Side-chain replacements in a minibinder against a phospho-sugar glycosidase domain-containing protein

The target was a phospho-sugar glycosidase domain-containing protein from Bacillota, possibly a single domain of it.

Target sequence: MITLNMVDDIIISNCYPSAQELAELKDLDCQLVTFDVQSLIELPKIEKKILFEELHFHRGDINEYMIRSTQSRVKYKGYHFDVLHTPEIIHKGDIVIESSEYGHYAGELQIALKDMKNSGMSNVVGRIKDEEIMILDYIKPWQKFRLREIKESTCCI

Starting binder sequence: MDYSIMLYKISDNDFKVFITVHEEITEREGEEVIEEGLRIAREIIDKVGSPNVYVEVIIHYRLKSGISKLVIVKMLLHDGNIMVNIFSLN

Computed backbone of the complex, before any changes:
């Protein structure tokens, strides 16, 4: 029985060097939250990398409407983000990549904390699995997170 | 205590478990729910029988003080070794 003595960051292991093992060990990272995400549209390669391959963190400003992950604006500066899918309402748990029509915010990844109107310029590209949406209420400034594409998921009753 | 468990298979060797407690509980009872999450994760690993299995348990409960707790248990079996990380988001 493993004791739960209020240790937030314990990893009880020796690290092992296989590529598969390293990927699994990154998921074990004690301060990384992984959200499972349903893709809503087919994305260009770079935008799929932003969504599913990049490490994100909650930029530190308190914002009632969105968690903002801003590193992709800098990393992919110069890429043109077409308007792809801009439903009238962005719902809590929706994931946005801003289009180039949004100016200097182009390419920023955001997660909606509340329902809001879409300007017509924000691409809703994915949605957090329904069971995980409540986790958003616990994400504090600077929390590291990643998004993992749902390819196959079944409820084992 | 009154709680529900939902188990999702993400892939052949990757599982998520959601434990939601439906009543306000003590600190000690919270520890017991976390221990139950660990037991469930180990049980999944044992039943799958593969050399590499990852289980993530997301545990949500409310203390009698009114404070809500979200705890994430991460358990990885890798070639006979079990590695565990547990952290609270609040």
């Amino acid at each position: 029985m493993i004791t739960l003595n209020m240790v937030d960051d314990i990893i009880i292991s020796n690290c092992y060097p296989s590529a598969q093992e390293l990927a699994e060990l990154k998921d074990l990272d004690c301060q990384l939250v992984t959200f499972d995400v349903q893709s809503l549209i087919e994305l260009p390669k770079i935008e799929k990398k932003i969504l599913f391959e990049e490490l994100h963190f909650h930029r530190g400003d308190i914002n009632e409407y969105m968690i903002r992950s801003t590193q992709s604006r800098v990393k992919y500066k110069g890429y043109h983000f077409d308007v792809l899918h801009t439903p009238e309402i962005i719902h809590k748990g929706d994931i946005v990549i801003e289009s180039s029509e949004y100016g200097h915010y182009a390419g920023e990844l955001q997660i909606a904390l509340k329902d809001m109107k879409n300007s017509g310029m924000s691409n809703v590209v994915g949605r957090i699995k329904d069971e995980e949406i409540m986790i958003l209420d616990y994400i504090k400034p600077w929390q590291k997170f990643r998004l993992r594409e749902i390819k196959e998921s079944t409820c084992c009753i | 205590m009154d709680y529900s468990i939902m188990l999702y298979k993400i892939s052949d060797n990757d599982f998520k478990v959601f434990i939601t407690v439906h009543e306000e509980i003590t600190e000690r009872e919270g520890e017991e729910v976390i221990e139950e999450g660990l037991r469930i994760a180990r049980e999944i690993i044992d039943k799958v029988g593969s050399p590499n299995v990852y289980v993530e348990v997301i545990i949500h409960y409310r203390l009698k003080s009114g404070i809500s707790k979200l705890v994430i248990v991460k358990m990885l079996l890798h070639d006979g070794n079990i590695m565990v990380n547990i952290f609270s988001l609040n």

All structures and effects described here were computational predictions, unverified by experiment.

(1) The first variant combined Y8R, N81R and N85Q. Tyr8, on the binder's first strand, had contacted target Lys129, Glu131 and Cys155; Asn81 had no steady partner, and Asn85 met target Ile11, Leu28 and Cys30. Under these replacements, predicted binding was better, and this became the working design. In a shifted pose, Arg8 formed salt bridges with target Asp36, Glu131 and Glu132, Gln85 hydrogen-bonded to the Leu28 and Cys30 backbone, and Arg81 grazed Asp9. Charge pairing probably outweighed the lost backbone bonds to the target's tail, although no replacement was isolated.

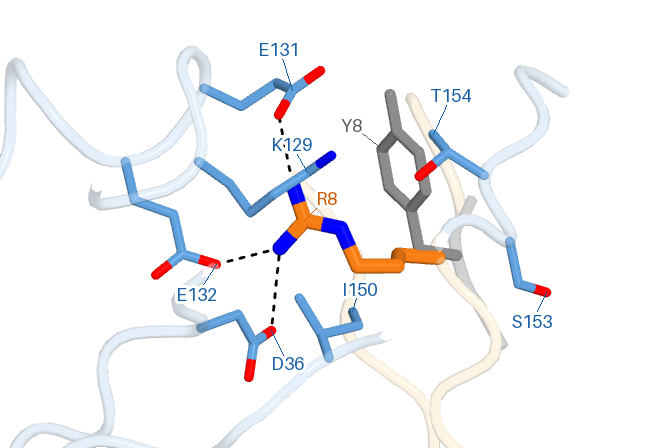
Y8R near target Asp36, Lys129, Glu131 and Glu132, with the old side chain gray, the new one orange and target residues blue. Each close-up shows one of several predicted models, with close polar atoms joined by dashes; the text counts only contacts that most of the models share.

(2) M6K, L7E and R81N replaced binder residues that had touched target Glu131 and Cys156 (Met6), Ile157 (Leu7) and, faintly, Asp9 (Arg81). For this variant, computed binding strength persisted, and the working design was kept. Lys6 only brushed target Glu131, while Glu7 and Asn81 had no steady partners, suggesting that packing against the target's tail contributed little.

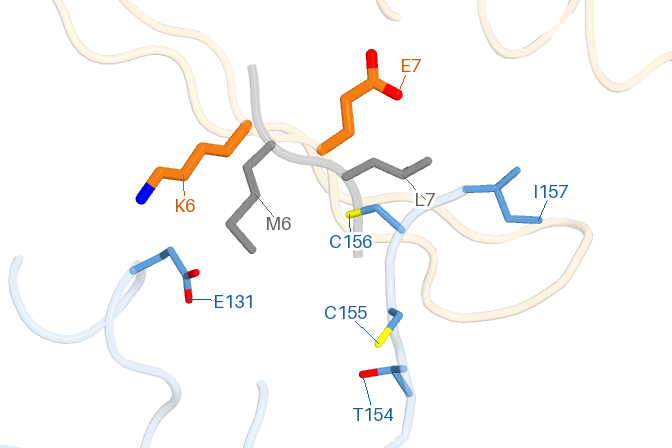
M6K and L7E beside target Glu131, Cys156 and Ile157.

(3) R8Q and K16R altered the binder's Arg8 and its second-strand neighbor Lys16, which had bonded to the target's Thr34 backbone and paired with Asp36 and Glu132. Relative to the working design, the prediction was far worse, and both were discarded. Arg16 retained the lysine's contacts, whereas Gln8 hydrogen-bonded to target Lys129 and Glu131 without salt bridges. Losing the charge at position 8 was the likelier cause, though Arg16 may have contributed.

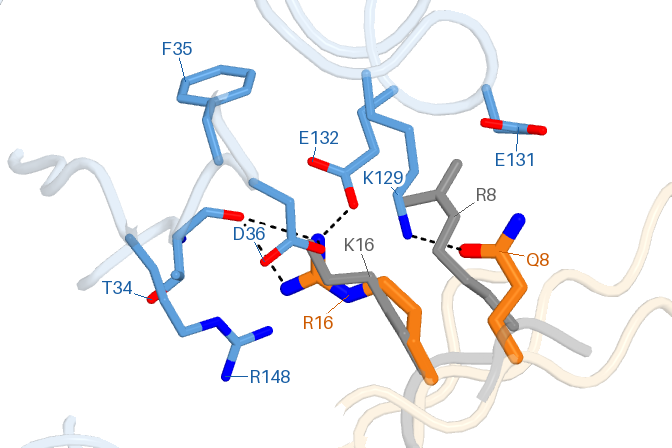
K16R and R8Q among target Thr34, Asp36, Lys129, Glu131 and Glu132.

(4) R8E reversed the charge facing the target's acidic cluster, and I58L changed a third-strand residue resting on target Ile135. The variant appeared in the model to bind far less strongly than the working design and was dropped. Leu58 still met target Ile135. Glu8 paired with target Lys129 but lay near the like-charged Glu131, probably a poor exchange for the arginine's salt bridges.

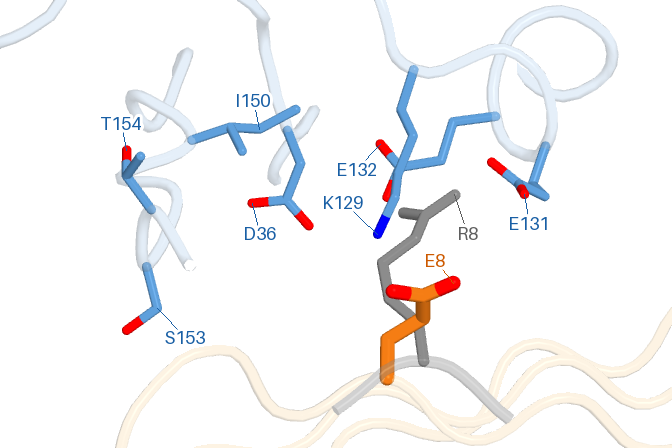
R8E with target Asp36, Lys129, Glu131 and Glu132.

(5) G30A affected a binder helix position without steady target contact, and M83H a loop residue lying against target Leu28. Together they rendered the binder no more or less sticky in the prediction, so the working design stood. Ala30 found no partner, while His83 reached target Ile11, Leu25 and Leu28. That wider contact may have been offset by losses elsewhere, including the bond from binder Gln85 to target Cys30.

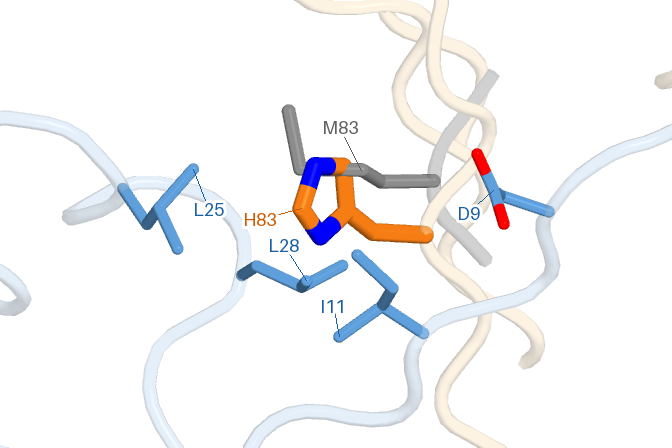
M83H near target Ile11, Leu25 and Leu28.

(6) R8E was next combined with L89K. Arg8 had engaged the acidic cluster, and Leu89, near the binder's end, had touched target Val33 and Tyr138 and made a backbone bond to Lys140. Introducing the pair sharply lowered predicted affinity, and neither was retained. No reliable pose emerged, so new contacts could not be assigned. Repulsion at position 8 was again plausible, and Lys89 could not be judged separately.

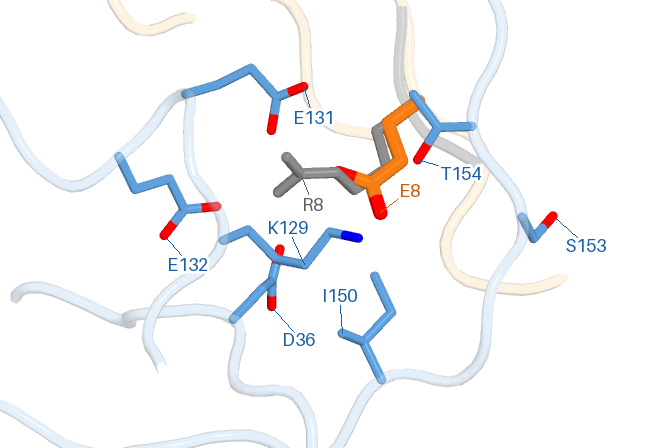
R8E, with the variant overlaid on the earlier design's pose, near target Asp36, Glu131 and Glu132.

(7) I10R and M83P replaced first-strand Ile10, which had leaned on target Arg148, and Met83, which had touched target Leu28. Under these replacements, modelled binding improved, and the variant became the working design. Arg10 formed a salt bridge with target Asp36 and bonded to the Glu149 backbone, despite the nearby positive Arg148. Pro83 settled against target Cys15, Leu25 and Leu28, and the shifted pose let binder Arg81 pair with target Glu21. Both added charge pairing and broader nonpolar contact could have helped.

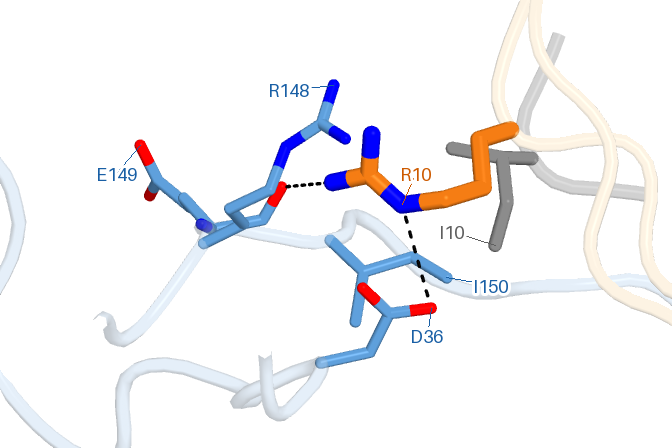
I10R beside target Asp36, Arg148, Glu149 and Ile150.

(8) F18L and Y61D changed second-strand Phe18, which had lain across target Glu131 and Glu132, and third-strand Tyr61, which had no steady target contact. For this variant, predicted binding strength shrank greatly, and it was set aside. The model gave no dependable pose. Leucine may have covered the target helix less well than the aromatic ring, or Asp61 may have disturbed the binder's own sheet.

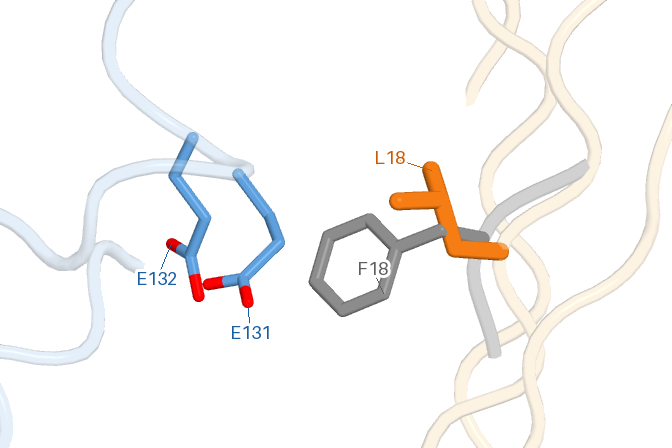
F18L, with the variant overlaid on the earlier design's pose, near target Glu131 and Glu132.

(9) R10I and S11D replaced Arg10, the partner of target Asp36 and Glu149, and Ser11, which lacked steady contact. Against the working design, the computed result was worse, and neither was carried forward. Ile10 rested on target Arg148 and Ile150 without the salt bridge or backbone bond, and Asp11 found no partner. This supported a role for Arg10, although the added negative charge could also have hurt.

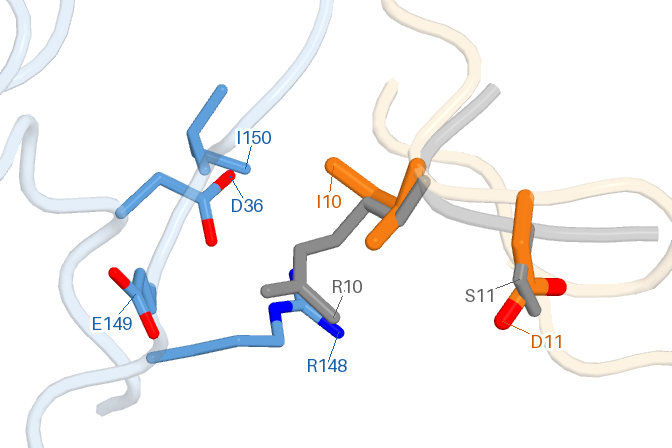
R10I and S11D near target Asp36, Arg148, Glu149 and Ile150.

(10) R8A, Y54L and N90H altered the salt-bridging Arg8, Tyr54, which had grazed target Arg148, and terminal Asn90, which had touched target Tyr138. The model suggested far weaker binding than for the working design, which was kept. Ala8 only skimmed target Lys129, Leu54 remained marginal, and His90 made a backbone bond to target Lys140. As with glutamine and glutamate at position 8, lost pairing with the acidic cluster was the likeliest explanation.

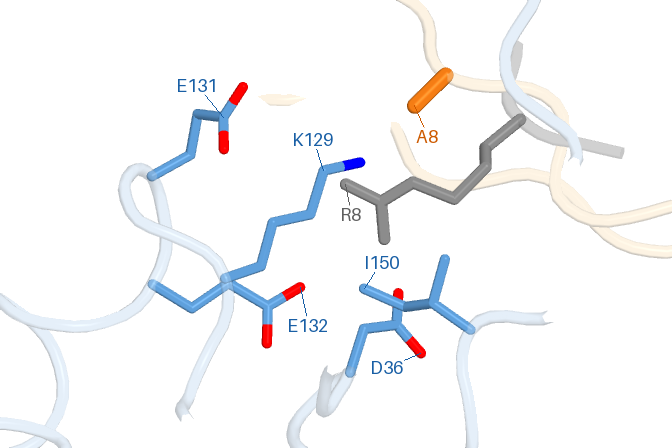
R8A facing target Asp36, Lys129, Glu131 and Glu132.

(11) M6Y and K16H replaced Met6, which had rested on target Glu131, and Lys16, which had linked target Thr34, Asp36 and Glu132. They rendered the binder much less sticky in the prediction and were discarded. Tyr6 added a hydrogen bond to target Glu131, but His16 made only a hydrogen bond to Asp36. Shorter and mostly uncharged, histidine probably could not substitute for lysine among these carboxylates.

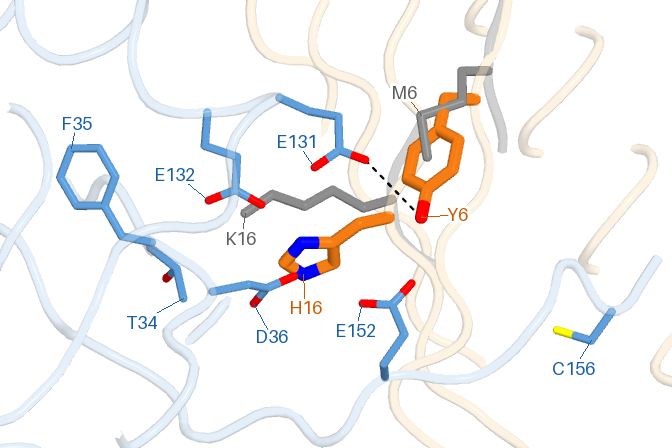
K16H and M6Y near target Thr34, Asp36, Glu131 and Glu132.

(12) L38F changed a binder helix residue with no steady target contact, and L76F a fourth-strand residue touching target Leu25 and Leu28. Introducing them kept predicted affinity about level, and the working design was unchanged. Phe38 found no partner, while Phe76 lay against target Glu24 and Leu28. This surface apparently accommodated a larger hydrophobic group without rewarding it.

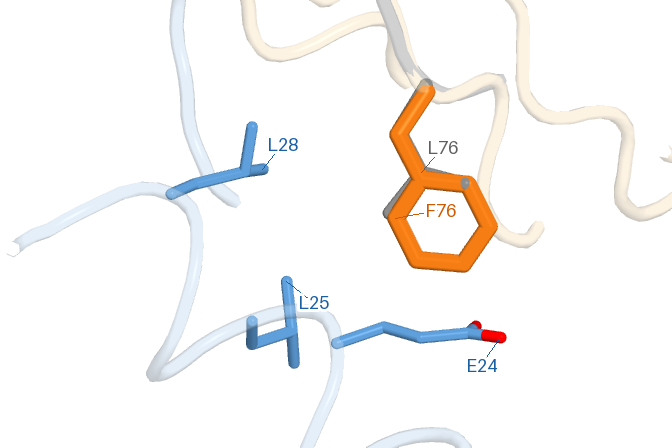
L76F, with the old binder overlaid on the new pose, beside target Glu24, Leu25 and Leu28.

(13) K16R was paired with K69E. Lys16 had engaged target Thr34, Asp36 and Glu132, whereas Lys69 had only brushed target Tyr138. Under these replacements, predicted binding was worse, and the variant was dropped. Arg16 preserved the salt bridges and added a bond to target Thr34, but approached the positive Arg148 in a shifted pose; Glu69 remained peripheral. The contacts did not clearly explain the decline, though repulsion from Arg148 or the binder's reduced positive charge was possible.

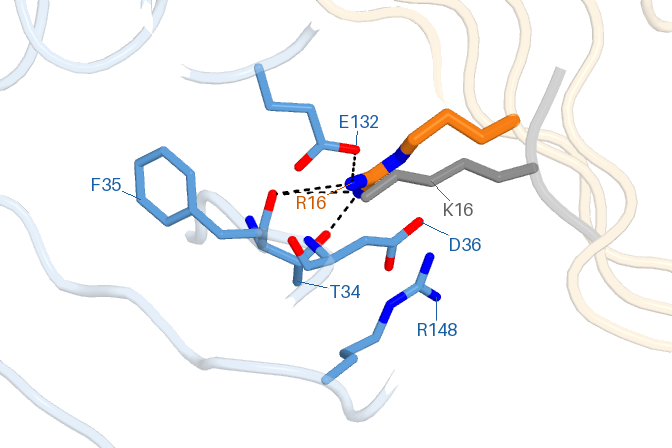
K16R among target Thr34, Asp36, Glu132 and Arg148.

(14) M6F, L76T and F87R replaced binder residues that had touched target Glu131 (Met6), Leu25 and Leu28 (Leu76), and Gln31 (Phe87). For this variant, computed binding strength fell, and the working design stayed. Phe6 and Thr76 kept the same partners, while Arg87 met target Cys15 and bonded to Gln143 and the Cys30 and Gln31 backbone. Binder Pro83 lost contact with target Leu25. Poorer hydrophobic packing may have outweighed the new bonds, but no single replacement could be blamed.

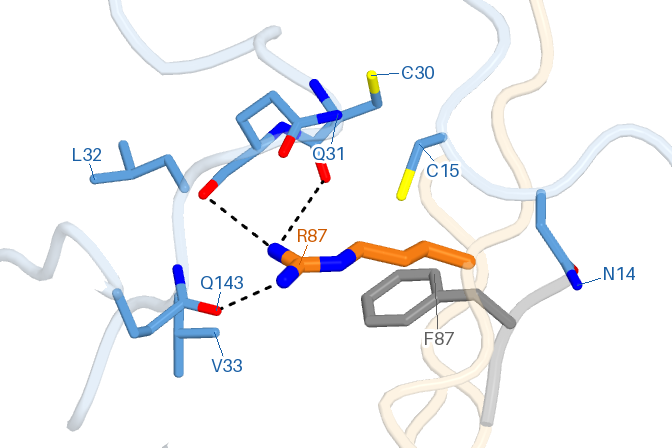
F87R near target Cys15, Cys30, Gln31 and Gln143.

(15) I5F, K16V and P83Y changed Ile5, which had no steady partner, the salt-bridging Lys16, and Pro83, which had lain against target Cys15, Leu25 and Leu28. Relative to the working design, the prediction was far worse, and none was adopted. Phe5 made no steady contact and Tyr83 kept the proline's partners, but Val16 scarcely reached target Asp36. Binder Arg10 and Gln85 also lost backbone bonds to the target. Removing the long, charged side chain at position 16 was probably the main cost.

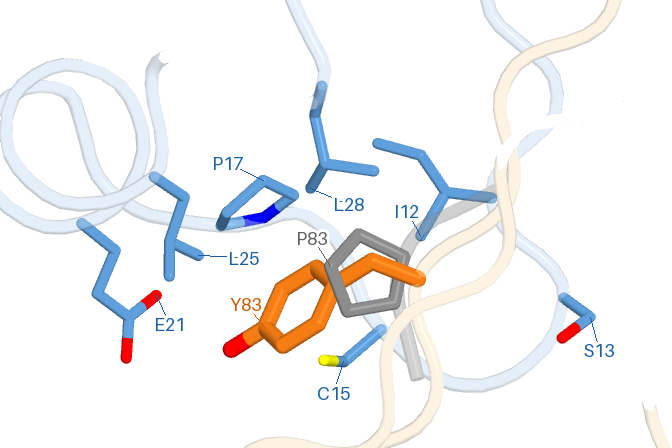
P83Y beside target Cys15, Leu25 and Leu28.

The best design overall was variant 7, carrying Y8R, I10R, N81R, M83P and N85Q. It was predicted to bind far better than the starting design, with a confidently modelled interface.

Final binder sequence: MDYSIMLRKRSDNDFKVFITVHEEITEREGEEVIEEGLRIAREIIDKVGSPNVYVEVIIHYRLKSGISKLVIVKMLLHDGRIPVQIFSLN

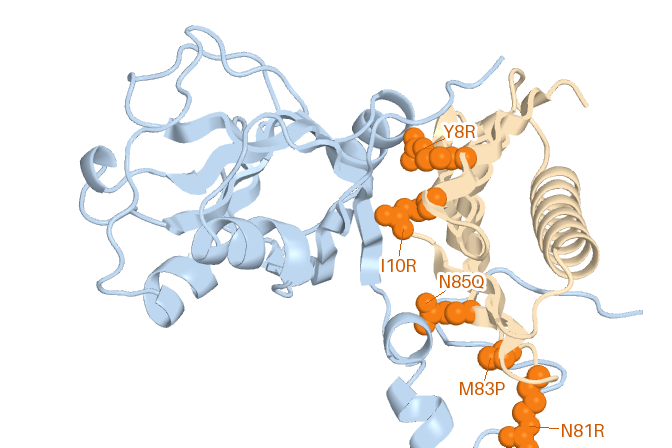
The final complex, with the target pale blue, the binder pale orange and side chains differing from the start as orange spheres.

The predictions chiefly favored long, positive binder side chains facing target Asp36, Glu131 and Glu132: arginine at positions 8 and 10 and lysine at 16, with aromatic Phe18 alongside. Every variant that replaced one of these fared worse, even with arginine at 16, although each also carried other replacements. Neutral or acidic residues at 8 and 16 were the clearest things to avoid.

The favored design also placed hydrophobic side chains at binder positions 76 and 83 against target Leu25 and Leu28, with Gln85 bonding to the nearby target backbone and Arg81 pairing with target Glu21. Binder Ile58, His60, Leu70 and Leu89 covered the surface formed by target Met134, Ile135 and Tyr138, though this region was little tested. Extra bulk at position 76, extra hydrogen bonds from positions 6 and 87, and packing against the target's tail brought no evident predicted benefit in the combinations tried.